# A nanobody against a HicB-like antitoxin: reading the interface edit by edit

The target is the HicB-like antitoxin of toxin-antitoxin system domain-containing protein from Parcubacteria group.

Target sequence: MKALWYSVSTIMKIPMLEINIPLFIIREGKAFVAYTPALDLSTAGKTRKEAEKRFSQAVQIFFEETIKRGTLASALLDLGWQKTNRVWMPPIVVSNEMKSLTLHA

Starting nanobody: QVQLVESGGGSAQPGGSLRLSCAVSGSDDIINYMGWFRQAPGKQRELVARIIMPLEIINYADSVKGRFTISRDNGWNTVYLQSNSLKPEDSAVYYCNVQLYDEEEKESYDYWGQGTQVTVSS

Every structure and every outcome described here is computed, not measured, so all that is said about binding is a prediction.

## CDR1 and its neighbours against the K83–W88 strand

The first step makes one edit in the binder's CDR1, I30→L, and it is predicted to impair binding strongly, so the parent stays as it is. In the parent, I30 packs against the target's K83, R86, V87 and W88, a strand edge with both greasy and charged residues. With L30 the model no longer settles on a placement it can trust. Both side chains are hydrophobic and equal in size, so a likely reason is shape: the branching of isoleucine may suit this surface better.

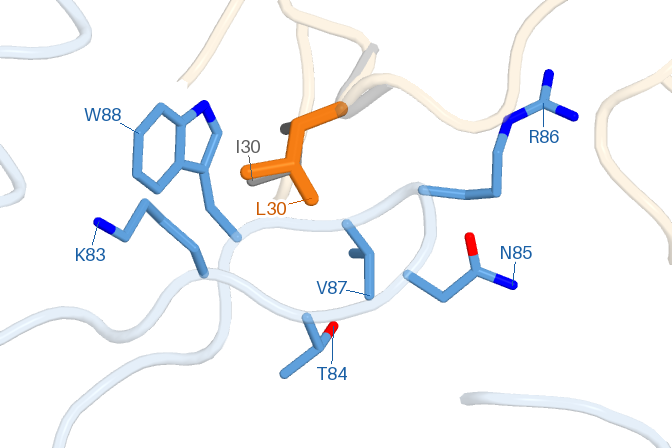
I30→L in CDR1 beside target residues K83, R86, V87 and W88, with the old side chain in gray, the new one in orange and the target in blue. In every panel, a dashed line is a polar contact in that particular model; only those that persist from model to model count as bonds in the text.

I31→K + L55→Y + S108→N touches all three CDRs at once. The combination is computed to be strongly unfavorable, and the parent is kept. I31 in CDR1 sits on the target's R86, L55 in CDR2 fills a greasy patch made by I19, I21 and F63, and S108 in CDR3 only grazes A73. None of the three new side chains has a dependable position. K31 would bring a positive charge towards R86, which may contribute, but the step cannot separate the three edits.

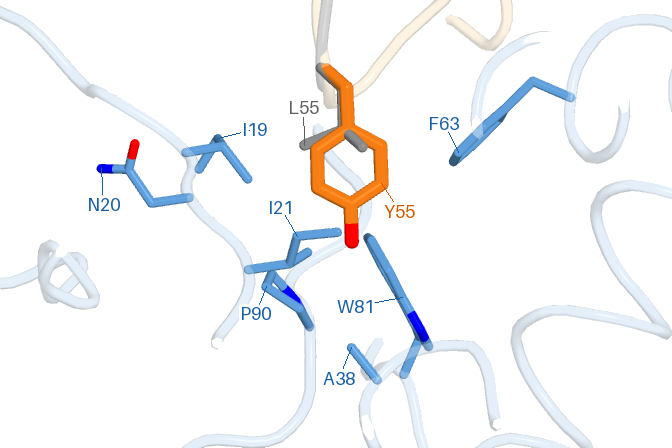
L55→Y in CDR2, with target residues I19, I21, F63 and W81.

Next comes D29→E, a longer side chain with the same negative charge, also in CDR1. Its predicted effect is neutral, and the parent is retained. D29 lies at the fringe of the interface, in marginal contact with the target's R86, and E29 does no more. The pose shifts somewhat and the binder's Y101 picks up packing on K83, without a predicted benefit. Keeping the charge at a position that does little probably explains why so little changes.

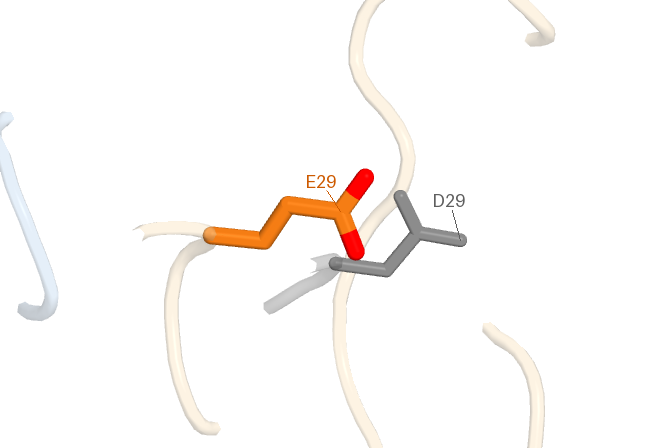
D29→E in CDR1, where no target residue is close enough to be drawn.

The following step combines N32→S + M53→Q + L55→D, and binding is predicted to be strongly impaired; the parent does not change. N32 packs on the target's L72 and hydrogen-bonds to W88, M53 lightly touches F63, and L55 again covers I19, I21 and F63. After the edits, no reliable pose remains. An aspartate facing that hydrophobic patch is a plausible cause, since a charge is costly to bury there, though the other two edits may share the blame.

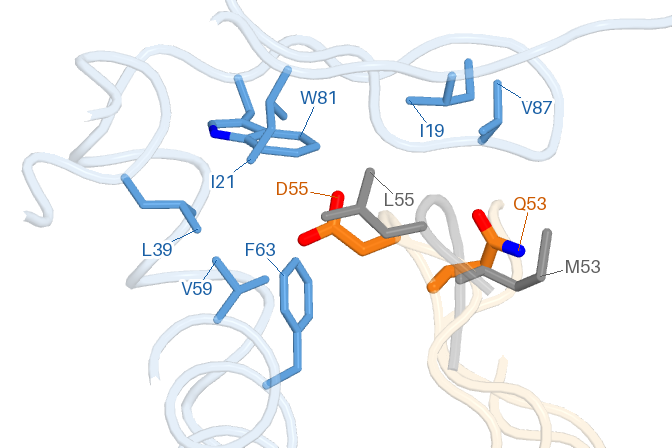
M53→Q and L55→D in CDR2, with target residues I19, I21, F63 and W81.

S27→H + D29→P + S108→G alters three positions that each have only slight contact with the target: S27 and D29 near R86, S108 near A73. Together they are computed to be strongly unfavorable, and the parent stands. The lost contacts are too small to explain so large an effect. Proline restricts the backbone, so D29→P may disturb the shape of CDR1, whereas D29→E left it usable; the histidine and glycine remain untested alone.

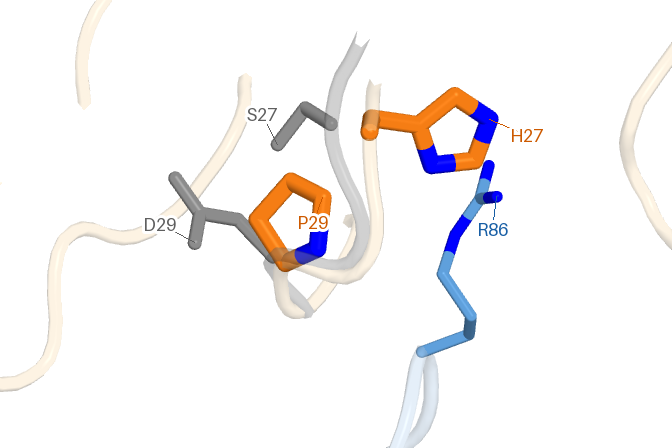
S27→H and D29→P in CDR1, with target residue R86.

## The CDR3 acid and K83

E103→D shortens an acidic side chain in CDR3 while keeping its charge. This edit is predicted to improve binding, and the design carrying it becomes the new parent. E103 packs on the target's K83 and forms a salt bridge with it, and D103 does both as well. Elsewhere, Y101 gains packing on L77, while I57 loses V59 and W76 loses its packing on R86. The contact at K83 is therefore preserved rather than enlarged, and the gain may come from a better fit of the shorter acid.

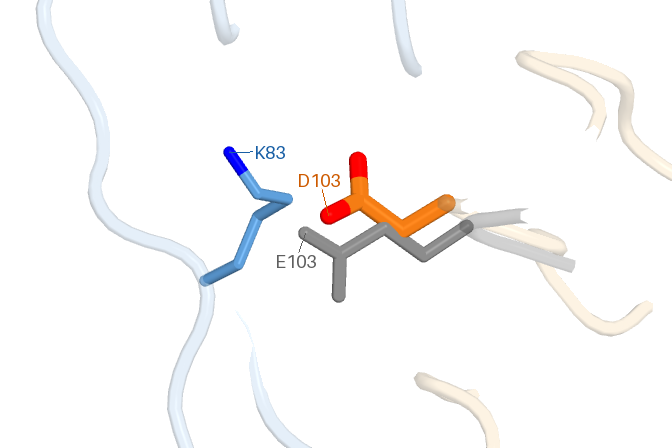
E103→D in CDR3 beside target residue K83.

## CDR2 over the F63–I67 helix

On the new parent, I52→M replaces a branched hydrophobic side chain with a longer, flexible one. By itself it is predicted to impair binding, and it is not carried forward. I52 packs on the target helix at F63 and I67; M52 keeps both and adds E64. The pose shifts, however, and Y101 gives up its packing on L77. The local contacts look no poorer, so the cost may lie in that wider rearrangement.

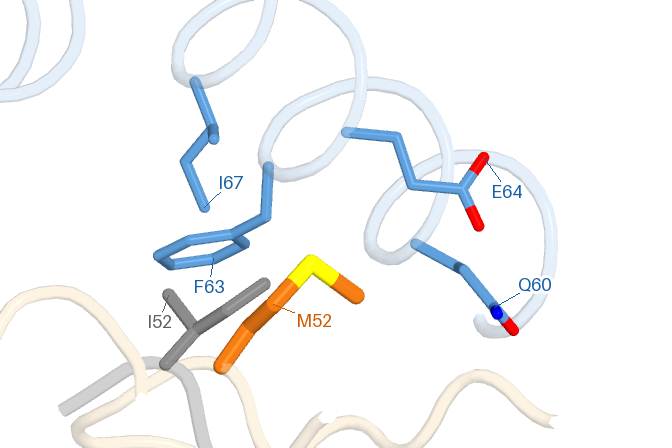
I52→M in CDR2 over target residues F63, E64 and I67.

R50→T removes a long, positively charged side chain at the edge of CDR2. The edit is computed to be unfavorable, and the parent remains. R50 is only in slight contact with the target's I67, and T50 has no steady contact at all. I31 gains packing on R86 and N59 a hydrogen bond to Q60, but Y101 again loses L77. These mixed changes do not clearly explain the result.

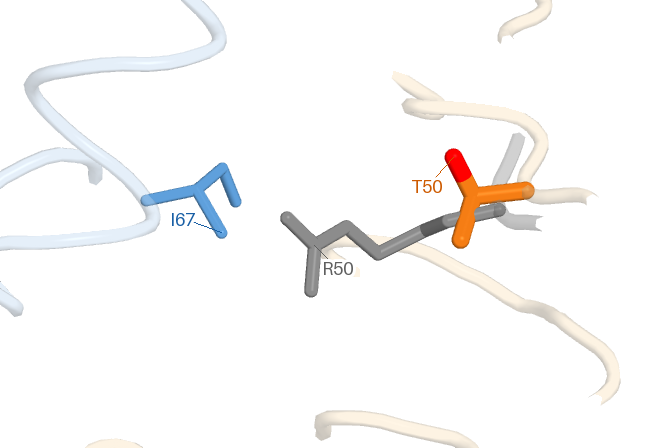
R50→T in CDR2 near target residue I67.

I52→S returns to the helix-facing position with a small polar side chain. Here the predicted impairment is strong, and the parent is unchanged. The isoleucine's packing on F63 and I67 has no trustworthy replacement in the model. Serine offers little hydrophobic surface to these two greasy residues, which is probably the main problem.

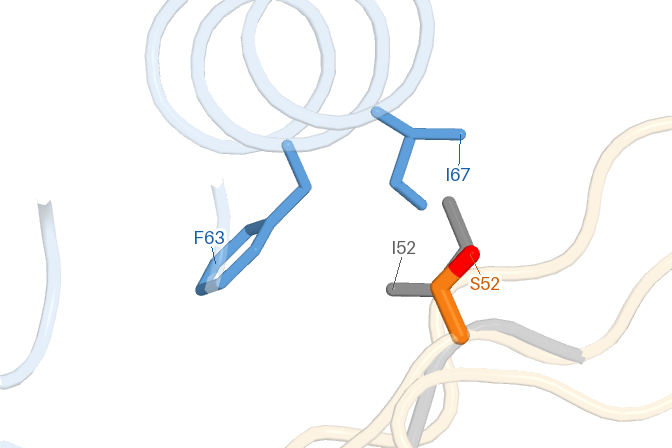
I52→S in CDR2, with target residues F63 and I67.

The next step joins E56→M + I57→N + N59→R along the same loop. It is predicted to impair binding strongly, leaving the parent in place. E56 is barely in reach of the target's L17, I57 packs on Q60 and F63, and N59 hydrogen-bonds to E64. R59 could in principle attract the acidic E64, yet the combined variant has no convincing pose. Swapping the greasy I57 for a polar asparagine may outweigh any such attraction, but the edits were not separated.

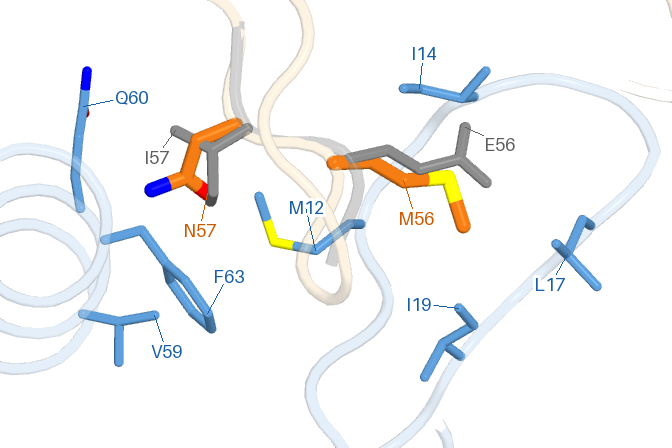
E56→M and I57→N in CDR2, with target residues L17, V59, Q60 and F63.

## Larger and charged side chains across the CDRs

I31→N + I57→W + S108→D spans all three CDRs again, and the outcome is computed to be strongly unfavorable; the parent holds. In this parent, I31 pairs with R86 backbone to backbone, I57 covers Q60 and F63, and S108 skims A73. The model gives no firm placement for the new side chains. The bulk of tryptophan may be hard to fit at position 57, although nothing here isolates it.

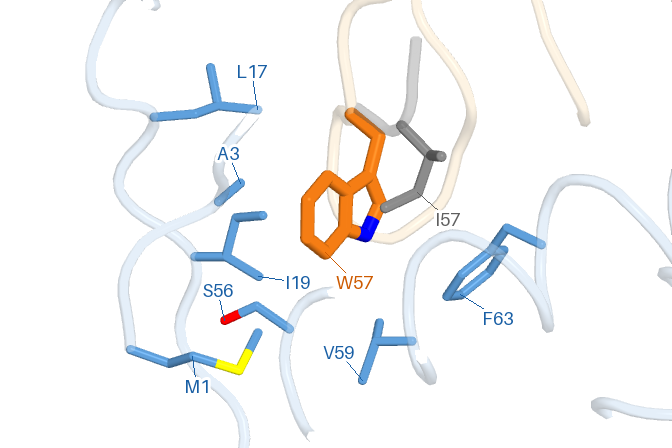
I57→W in CDR2, with target residues L17, I19, V59 and F63.

I52→F + D102→S + D103→R pairs a CDR2 edit with two in CDR3. Binding is predicted to be strongly impaired, and the parent is kept. I52 packs on F63 and I67, D102 has no steady target contact, and D103 holds the salt bridge to K83. R103 would set a positive charge against that lysine, a likely source of repulsion, but the part played by F52 stays unknown.

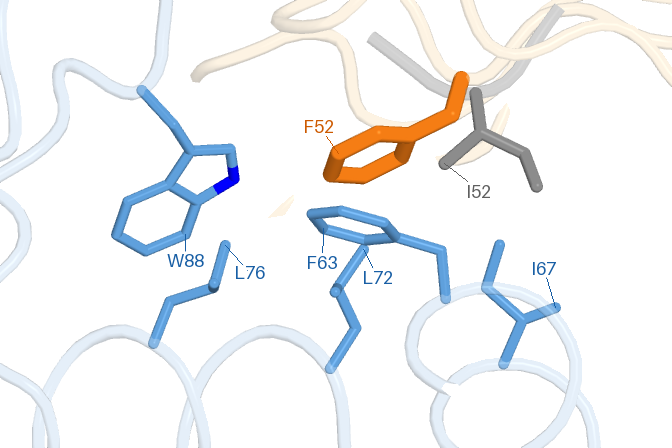
I52→F in CDR2, with target residues F63, I67, L72 and W88.

S108→F tests a large aromatic side chain alone near the end of CDR3. It is computed to be strongly unfavorable, so the parent does not move. S108 makes only slight contact with the target's A73, and F108 leaves the model without a dependable pose. Because so little contact was there to lose, crowding by the much larger ring is the likelier explanation.

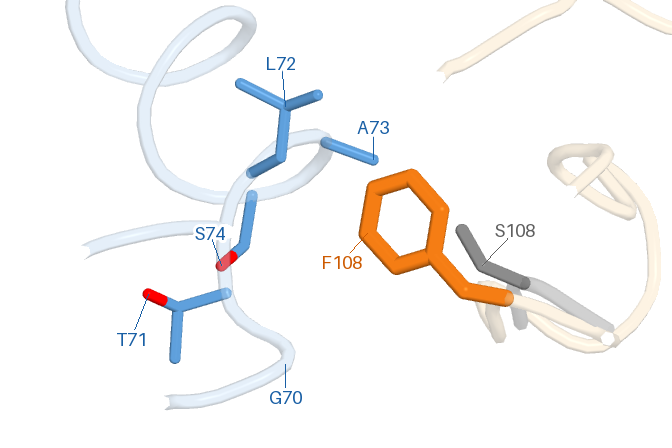
S108→F in CDR3, with target residues L72 and A73.

I30→R goes back to the CDR1 position facing the strand. This edit, too, is predicted to impair binding strongly, and the parent persists. I30 packs on K83, R86, V87 and W88, and an arginine would add a positive charge beside two others. Repulsion probably contributes, though I30→L was also unfavorable without any charge, so the fit of the isoleucine seems to matter as well.

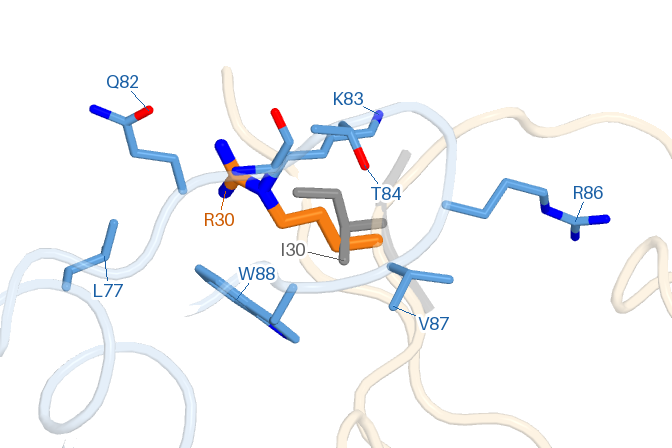
I30→R in CDR1, with target residues K83, R86, V87 and W88.

## CDR2 reworked as a unit

I52→M + I57→L + N59→Q changes three CDR2 residues that line the same target helix. Together they are predicted to improve binding, and this design becomes the new parent. M52 packs on F63, E64 and I67; L57 keeps Q60 and F63 and adds V59; Q59 exchanges the hydrogen bond to E64 for packing on it. D28 and I58 gain backbone hydrogen bonds, to R86 and Q60, while L55 loses W81 and Y101 loses L77. Since I52→M alone was unfavorable, its value appears to depend on its companions, perhaps because the flexible side chains adjust to one another.

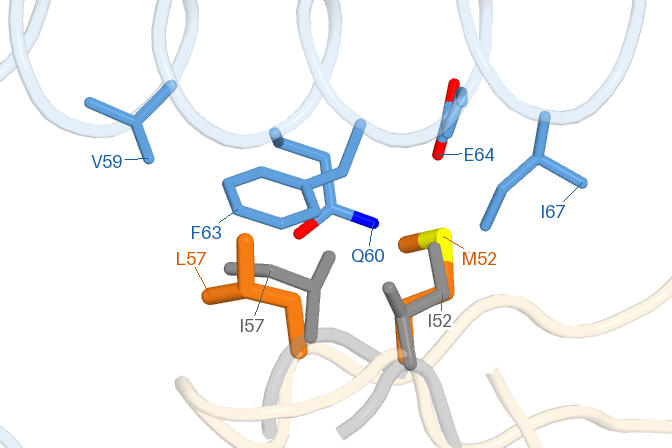
I52→M and I57→L in CDR2, with target residues V59, Q60, F63, E64 and I67.

## CDR1 and CDR2 around L72 and W88

Y33→L swaps an aromatic CDR1 side chain for a smaller aliphatic one. It is computed to be strongly unfavorable, and the parent stays. Y33 packs on the target's I67, and so does L33, so the listed contacts do not account for the loss. The missing ring and hydroxyl may matter in ways those contacts do not show.

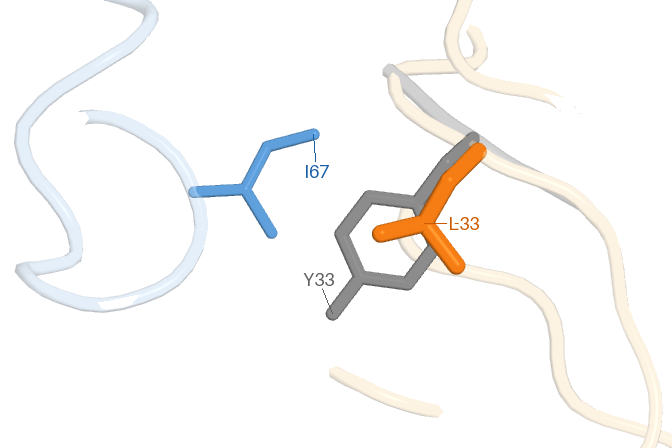
Y33→L in CDR1 beside target residue I67.

N32→L + M53→I + Q59→N is predicted to impair binding strongly, and the parent is retained. N32 packs on L72 and hydrogen-bonds to W88, M53 has a faint contact with F63, and Q59 packs on E64. No trusted pose survives. Leucine cannot replace the side-chain polarity of N32, a plausible weakness; N59 served in earlier parents, though with different neighbours.

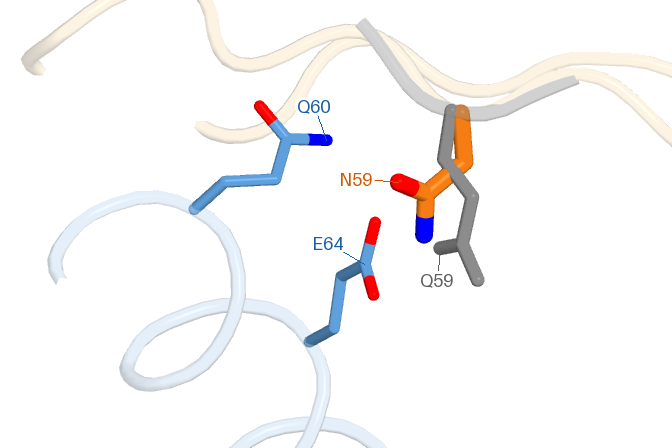
Q59→N in CDR2, with target residues Q60 and E64.

N32→I examines that CDR1 position alone, and its predicted effect is again a strong impairment, so the parent is not replaced. The asparagine's packing on L72 and hydrogen bond to W88 are not recovered in any reliable pose. A purely hydrophobic side chain probably cannot make up for the lost polar contact.

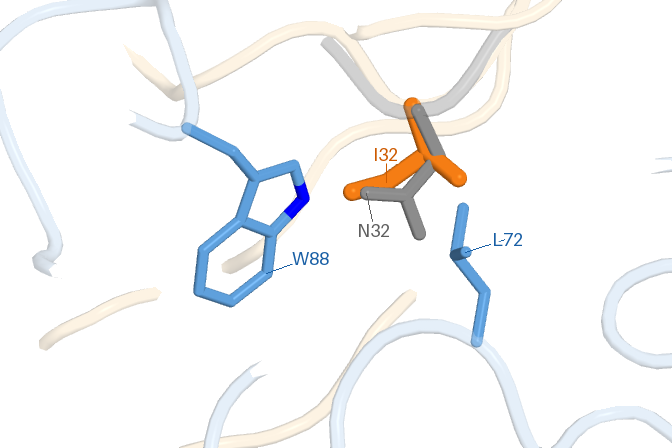
N32→I in CDR1, with target residues L72 and W88.

## The final design

The best design carries E103→D, I52→M, I57→L and N59→Q. It is predicted to bind far better than the start, with moderate confidence in its interface.

Final nanobody: QVQLVESGGGSAQPGGSLRLSCAVSGSDDIINYMGWFRQAPGKQRELVARIMMPLELIQYADSVKGRFTISRDNGWNTVYLQSNSLKPEDSAVYYCNVQLYDDEEKESYDYWGQGTQVTVSS

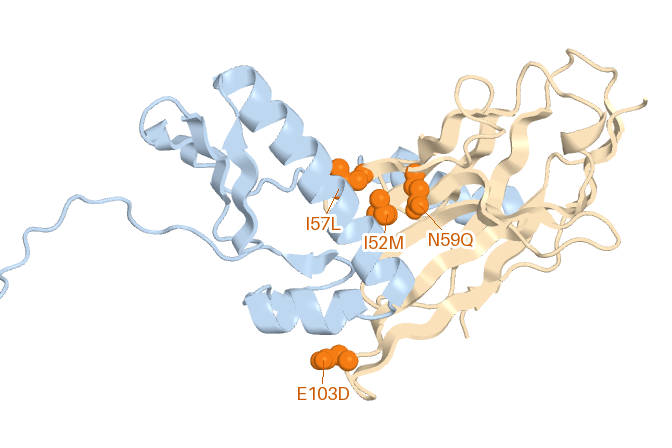
The whole final complex, with the target in pale blue, the binder in pale orange and the side chains that differ from the start as orange spheres.

## What this target wants from a binder

The predictions favor a CDR1 that meets the K83–W88 strand with isoleucine at 30, where both leucine and arginine were unfavorable. They favor asparagine at 32, for its polar contact with W88 beside L72, and tyrosine at 33, though the reason for the tyrosine is unclear. Position 29 accepts either acid; proline there is suspect, but was seen only in company.

In CDR2, the helix from V59 to I67 calls for hydrophobic side chains at 52 and 57. Serine at 52 is best avoided, and methionine there is favored only together with L57 and Q59. L55 suits the greasy patch of I19, I21 and F63; its tyrosine and aspartate replacements failed only within combinations, so the case against them is suggestive. R50 is worth keeping, even though its contacts do not say why.

In CDR3, a short acid at 103 suits K83, and a positive charge there is a poor prospect, though it was never tried alone. K106 already sits close to K83 with the same charge, an untested place to look for improvement. A small residue at 108 is the safer choice, since phenylalanine alone was strongly unfavorable.